How can a small protein cover a patch of leucine and methionine side chains while also satisfying the charged residues and exposed backbone around it? That is the problem this site poses on the target, the crossover junction endodeoxyribonuclease RuvC from a SAR202 cluster bacterium.

Target sequence: MTQRVLGIDPGTLHLGYGLLEVDNWEGRYVTAGVLNAKKSLSLGERLHVIHAELLQLVESLHPDVIAVEEPFVPVQGAARGGPKANVRSAIAVGQAQAVALIAAAHYSLPVFRYAPSQVKSAVSGYGQSNKDQVATMVGLLLGLANPPEPADASDALAVALCYVQQERLKSLTGT

Starting design, a 63-residue minibinder: SNRELKERAKRIARAFVARMRAAGELEEATVAQVRAFVASQGGEYNESQLNLFDHFFLIYRLE

Here is the predicted structure of the unmutated complex.
């Protein structure tokens, strides 16, 4: 019995996607990539483009489940541009996430949402890892010759892997 | 290949978990111990590859 899981790394300029085929709680790489919207477009136009492309992608890939990374607002002011930039970044991610939720609803697909810390732990375990660590571990976990590129695609695959790990844990605990 | 490495990591992690379970020591088993077990099985691995063994150990210990 196999299940197709589409992982989404939301963004209004770059939306990462990664598709796994899951059998016996193990994900197999199918495809990954990035949906792009032109920076010169308004926010509404970018969201419209991403939504339209995501609908086409879902129709062509036939996922059974969509897994999406949630927005994160850092509590420390170390982010570029300070706390206001962190909030604007989180809002933009949330807007792109809403587009993914709407696309999932269009095809009556279940959606699972994961915090960034859950996604990182799923592929790297405990530790202070960067994006290079995530892509490397995604490649190793999926048995790929090279880490997936660009980073947005690897991040989306990590979201899909997080779904697989969480569902396996639920099965082991009787949930 | 990374495909072969993945399958080896799964096999070795399961073997370590089974060994620790049989000894009644699984609850106390650590990542350092699984890495020592990996070293005893031969082969040389970089840090990312060792993390792969850690990953499967942490998953399989819950079974």
């Amino acid at each position: 019995m196999t299940q197709r899981v589409l992982g989404i790394d939301p963004g209004t300029l770059h939306l990462g996607y990664g598709l796994l085929e899951v059998d016996n709680w193990e994900g197999r790489y199918v495809t990954a990539g990035v949906l792009n919207a032109k920076k010169s477009l308004s926010l509404g136009e970018r969201l419209h483009v991403i939504h339209a492309e995501l609908l086409q992608l879902v129709e062509s890939l036939h996922p059974d489940v969509i897994a999406v990374e949630e927005p994160f607002v850092p509590v420390q002011g170390a982010a570029r541009g300070g706390p206001k930039a962190n909030v604007r970044s989180a809002i933009a991610v949330g807007q792109a996430q809403a587009v993914a939720l709407i696309a999932a609803a269009h095809y009556s697909l279940p959606v699972f949402r994961y915090a960034p810390s859950q996604v990182k732990s799923a592929v790297s375990g405990y530790g202070q890892s960067n994006k290079d660590q995530v892509a490397t571990m995604v490649g190793l976990l999926l048995g790929l010759a090279n880490p997936p590129e660009p980073a947005d695609a690897s991040d989306a695959l990590a979201v899909a892997l997080c779904y697989v790990q969480q569902e396996r844990l639920k099965s082991l605990t009787g949930t | 290949s990374n495909r072969e490495l993945k399958e080896r990591a799964k096999r070795i992690a399961r073997a370590f978990v089974a060994r620790m379970r049989a000894a009644g020591e699984l609850e106390e088993a650590t990542v350092a111990q699984v890495r020592a077990f990996v070293a005893s099985q031969g082969g040389e691995y970089n840090e990312s590859q060792l993390n792969l063994f850690d990953h499967f150990f942490l998953i399989y210990r819950l079974e």

All structures and binding effects here are computed, not measured. Each round mutates the current lead, initially the starting design, and only a predicted improvement replaces it.

Problem: Binder H55, in helix 3, rests against target L141. Does H55W make the binder bind better?

Solution: No, it is predicted to bind worse, and the mutation is dropped. W55 keeps the L141 contact and adds a hydrogen bond to the backbone of target A122, so the contacts do not explain the loss.

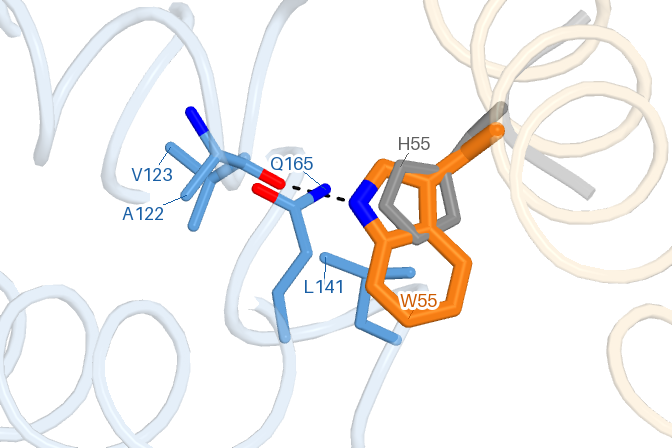
H55W, with the old side chain in gray, the new one in orange, and target A122, V123, L141 and Q165 in blue. Dashes in these pictures mark polar contacts in a single prediction; a bond that most other predictions lack is treated as absent in the text.

Problem: In helix 1, binder N2 lies against target G143 and L144 and hydrogen-bonds to the L144 backbone, while binder K10 forms a salt bridge with target E26. Does N2S+K10L compromise binding?

Solution: Yes, predicted binding is severely compromised, and the binder cannot be placed reliably. Lost polar interactions are a plausible cause, but neither mutation can be blamed alone.

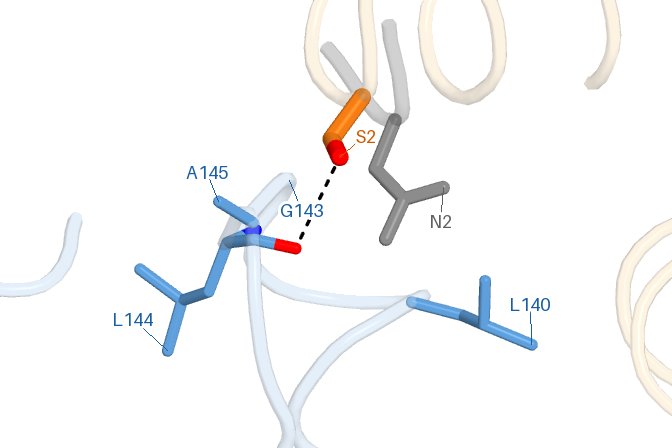
N2S beside target L140, G143, L144 and A145.

Problem: Binder K10 pairs with target E26. Is binding enhanced by K10R?

Solution: No, predicted binding is diminished. R10 keeps the salt bridge and binder N2 gains contact with target L140, leaving no evident reason for the decline.

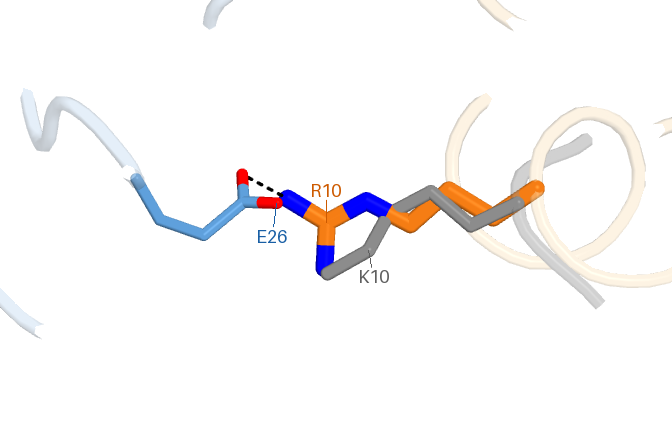
K10R beside target E26.

Problem: Binder I59, in helix 3, leans on target R168. Does I59Q improve binding?

Solution: Yes, predicted binding goes up, and I59Q joins the current lead. Q59 still touches R168 and now hydrogen-bonds to it through its own backbone. Binder L58 gains contact with target Y126, binder E63 shifts its packing from target L172 to R168, and binder R14 and Y60 no longer meet R168. A polar neighbor may suit that arginine better, and less repulsion from R14 may also help.

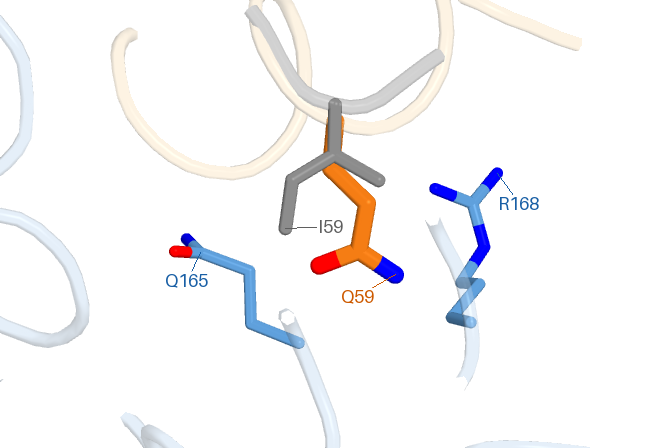
I59Q beside target Q165 and R168.

Problem: Binder L52, in helix 3, nestles against target L140 and L141, and binder Q59 engages target R168. Does L52R+Q59R weaken binding?

Solution: Yes, predicted binding is far weaker, with no dependable bound arrangement. Positive charge probably fits poorly among leucines or beside another arginine, though the two effects are not separated.

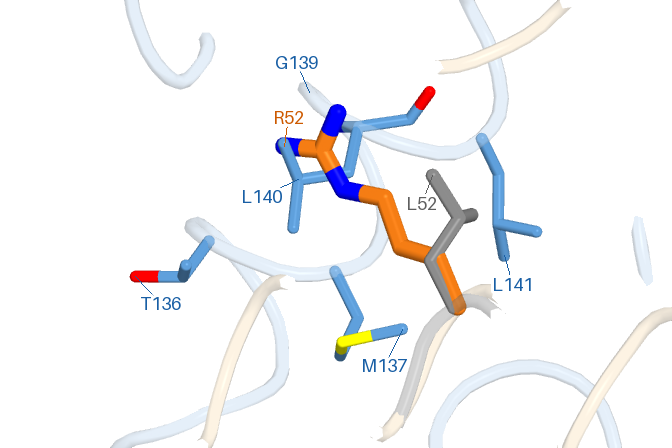
L52R, laid onto the earlier design's pose, with target T136, M137, G139, L140 and L141.

Problem: Binder Q59 contacts target R168, while binder L62, at the end of helix 3, only grazes target L169 and L172. Is binding enhanced by Q59S+L62I?

Solution: Yes, modelled binding is enhanced, and both mutations carry forward. S59 keeps the backbone hydrogen bond to R168 and adds another, while I62 settles against both leucines. Either the extra bond or the closer nonpolar fit could be responsible.

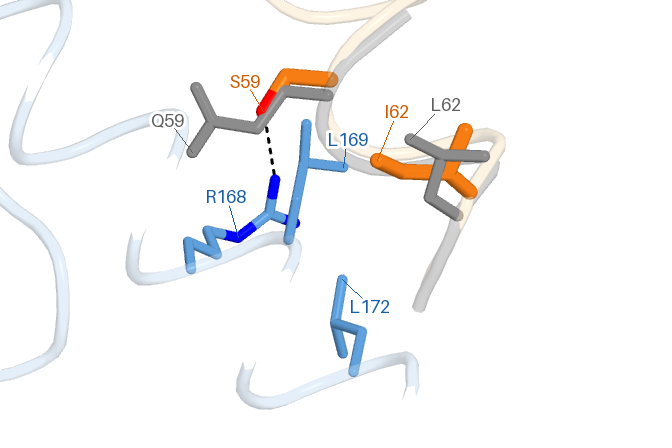
Q59S+L62I with target R168, L169 and L172.

Problem: Binder K10 pairs with target E26, and the binder's last residue, E63, lies against target R168 in a salt bridge. Does K10L+E63I make binding stronger?

Solution: No, it is predicted to be much weaker, and no trustworthy complex emerges. Neither replacement can form a salt bridge, which may leave both target charges without partners.

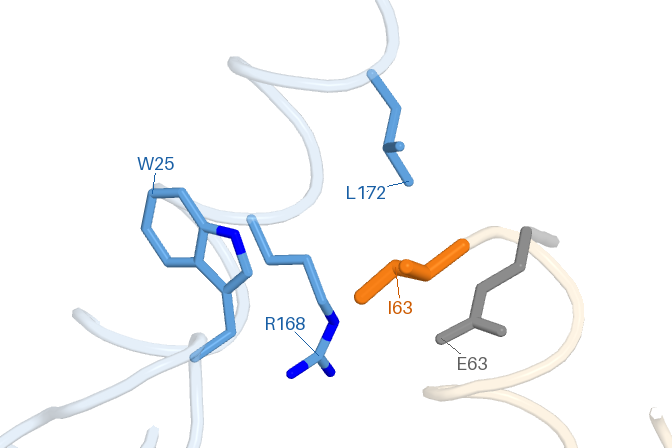
E63I near target W25, R168 and L172.

Problem: Binder K6 and K10 both pair with target E26 from helix 1, and K6 also touches target L141 and hydrogen-bonds to its backbone. Does K6G+K10M compromise binding?

Solution: Yes, computed binding falls sharply, and the binder's position becomes uncertain. Both positive partners of E26 are gone, and glycine may also loosen the helix.

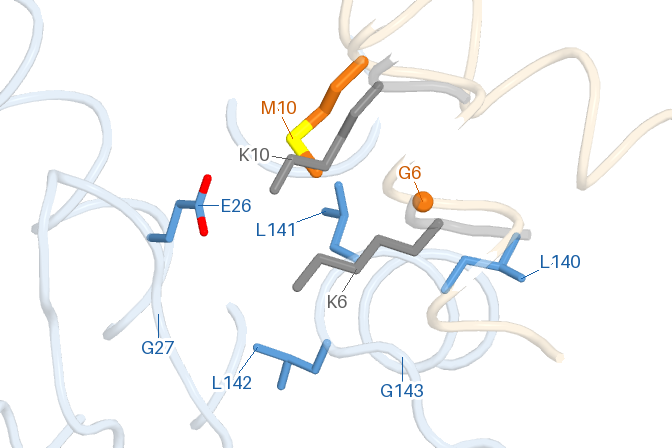
K6G+K10M with target E26, G27, L140, L141, L142 and G143.

Problem: Binder E63 both lies against target R168 and pairs with its charge. Is binding enhanced by E63D?

Solution: No, it is diminished in the prediction. D63 retains the salt bridge but loses the packing, suggesting that reach matters as well as charge.

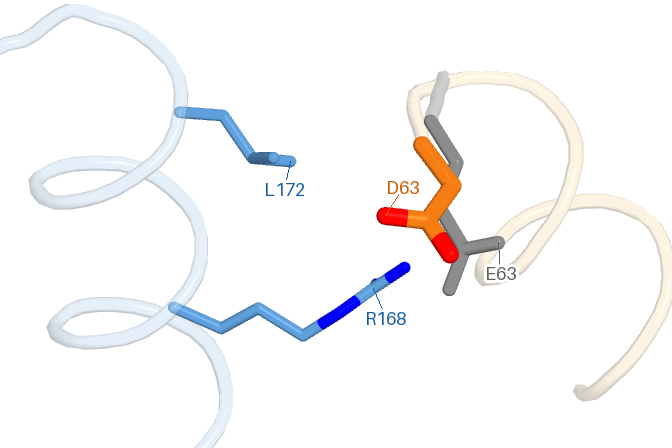
E63D beside target R168 and L172.

Problem: In the current lead, which now carries S59 and I62, H55 still rests on target L141. Does H55W make this binder bind better?

Solution: Yes, predicted binding rises, and W55 is kept. It again touches L141 and hydrogen-bonds to the target A122 backbone, but now also reaches target Q165, while binder I62 loses contact with target L169. The intervening mutations may let the large ring sit better, since the same substitution fares differently in the starting design.

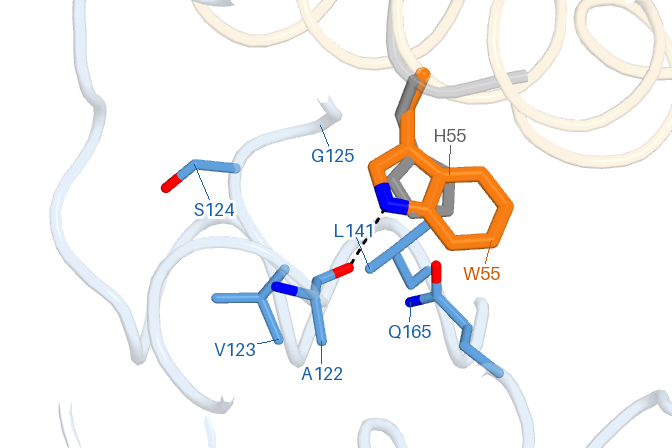
H55W with target A122, V123, S124, G125, L141 and Q165.

Problem: Binder F56, in helix 3, brushes target L141, and binder E63 pairs with target R168. Does F56M+E63T impair binding?

Solution: Yes, predicted binding is greatly impaired. M56 makes no lasting target contact, and T63 trades the salt bridge for a hydrogen bond. New contacts, T63 with target L172 and binder K6 with target G143, do not compensate. The lost charge, the lost aromatic ring or both may matter.

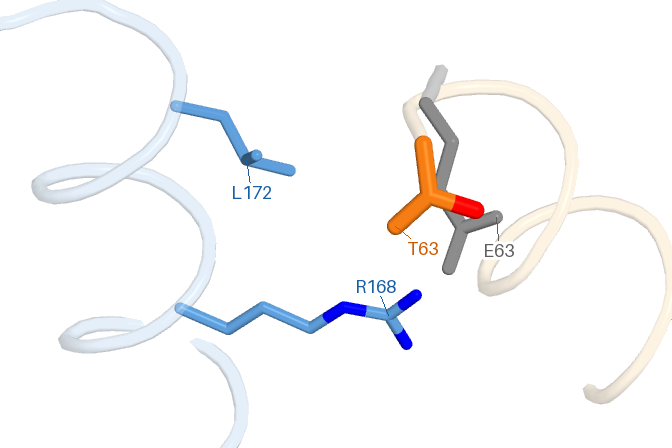
E63T beside target R168 and L172.

Problem: Binder N2 meets the target loop at G143 and L144, hydrogen-bonding to the L144 backbone. Is binding enhanced by N2L?

Solution: No, modelled binding is much diminished. L2 touches both residues and target A145 too, but its side chain cannot hydrogen-bond. That bond appears to be worth more than the added nonpolar contact.

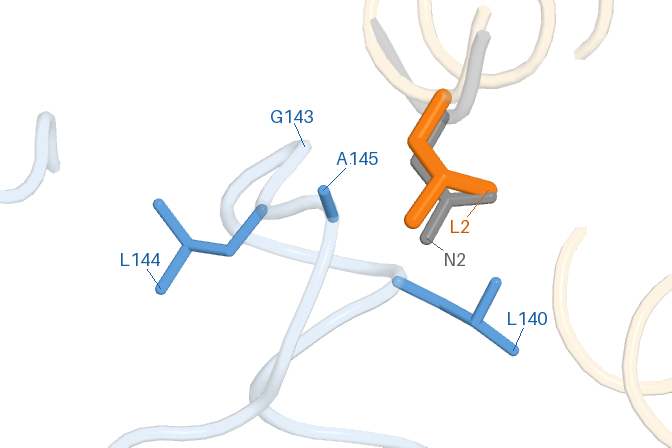
N2L with target L140, G143, L144 and A145.

Problem: In helix 1, binder R3 skims target G143, and binder L5 skims target L140. Does R3Q+L5M improve binding?

Solution: No, the variant is predicted to bind worse. Q3 sits more firmly against G143, while M5 remains marginal at L140. These contacts offer no clear explanation.

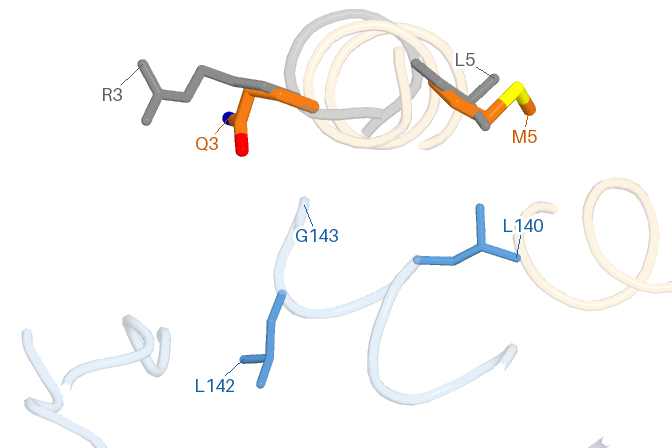
R3Q+L5M near target L140, L142 and G143.

Problem: Binder L58, in helix 3, lies against target Y126. Does L58R compromise binding?

Solution: No, predicted binding is essentially intact, though without a gain L58 stays. R58 gives up Y126 for glancing contact with target S124 and G125, and binder W55 picks up target M137. The Y126 contact may be dispensable, or its loss offset.

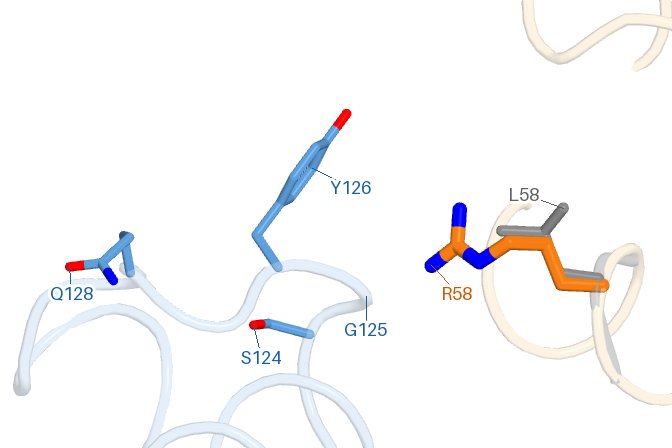
L58R with target S124, G125, Y126 and Q128.

Problem: Binder W55 contacts target L141 and Q165 and bonds to the target A122 backbone. Is binding enhanced by W55Q?

Solution: No, computed binding drops steeply. Q55 only brushes target L141 and the stretch from S121 to G125, although binder N51 gains a hydrogen bond to the target S124 backbone. Glutamine probably lacks the broad surface needed to fill this space.

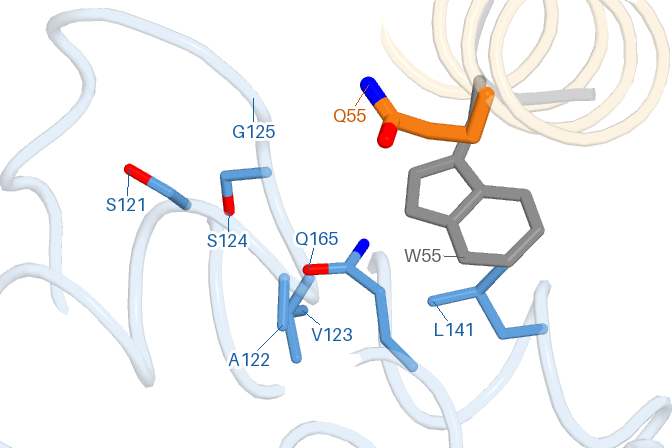
W55Q with target S121, A122, V123, S124, G125, L141 and Q165.

Problem: Binder L58 touches target Y126. Does L58N make the binder bind better?

Solution: No, predicted binding stays about the same, and L58 remains. N58 also rests on Y126, suggesting that this position does not require a hydrophobic side chain.

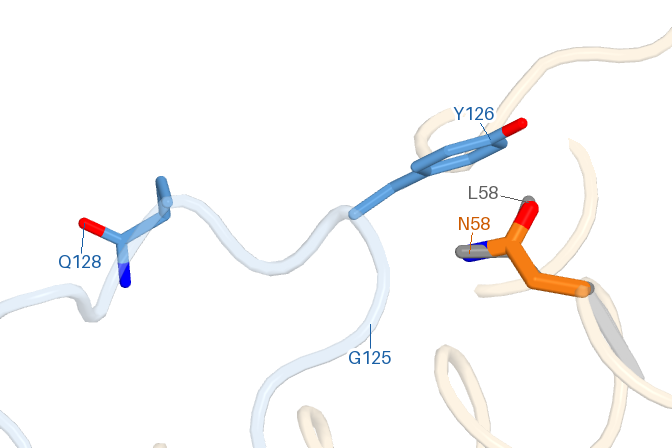
L58N near target G125, Y126 and Q128.

Problem: Binder S59 hydrogen-bonds to target R168 through both backbone and side chain. Does S59V compromise binding?

Solution: Yes, predicted binding suffers badly. V59 keeps the backbone bond and presses against R168, but lacks the hydroxyl, which is likely what makes serine valuable here.

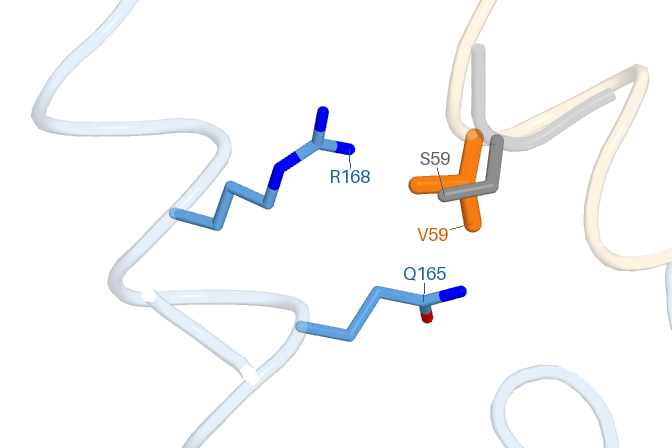
S59V beside target Q165 and R168.

The best design overall carries H55W+I59S+L62I. It is predicted to bind far better than the start, with a confidently modelled interface.

Final sequence: SNRELKERAKRIARAFVARMRAAGELEEATVAQVRAFVASQGGEYNESQLNLFDWFFLSYRIE

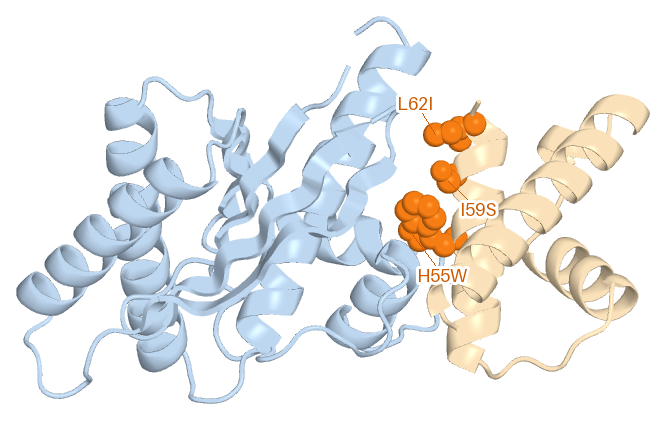
The final complex, with the target in pale blue, the binder in pale orange, and side chains that differ from the start as orange spheres.

What does this target want from a binder? The predictions favor a nonpolar center with well-matched polar groups around it. On helix 3, binder L52 covers target L140 and L141, and binder N51 meets target M137, though neither is mutated alone. Tryptophan is favored at 55, combining bulk with a hydrogen bond to the target backbone, but its benefit appears only in the design carrying S59 and I62. Target R168 is best served by a small hydroxyl side chain at binder position 59 and a long acidic one at 63, with binder I62 against target L172. Position 58 tolerates polar and positively charged replacements.

On helix 1, the predictions favor asparagine at 2 for the target L144 backbone, and lysines at 6 and 10 for target E26. They disfavor trading the hydrogen bonds at 2 or 59 for nonpolar contact, shrinking W55, and combined mutations that remove salt bridges or put arginines at 52 and 59. Even the charge-preserving swaps K10R and E63D are predicted to cost binding.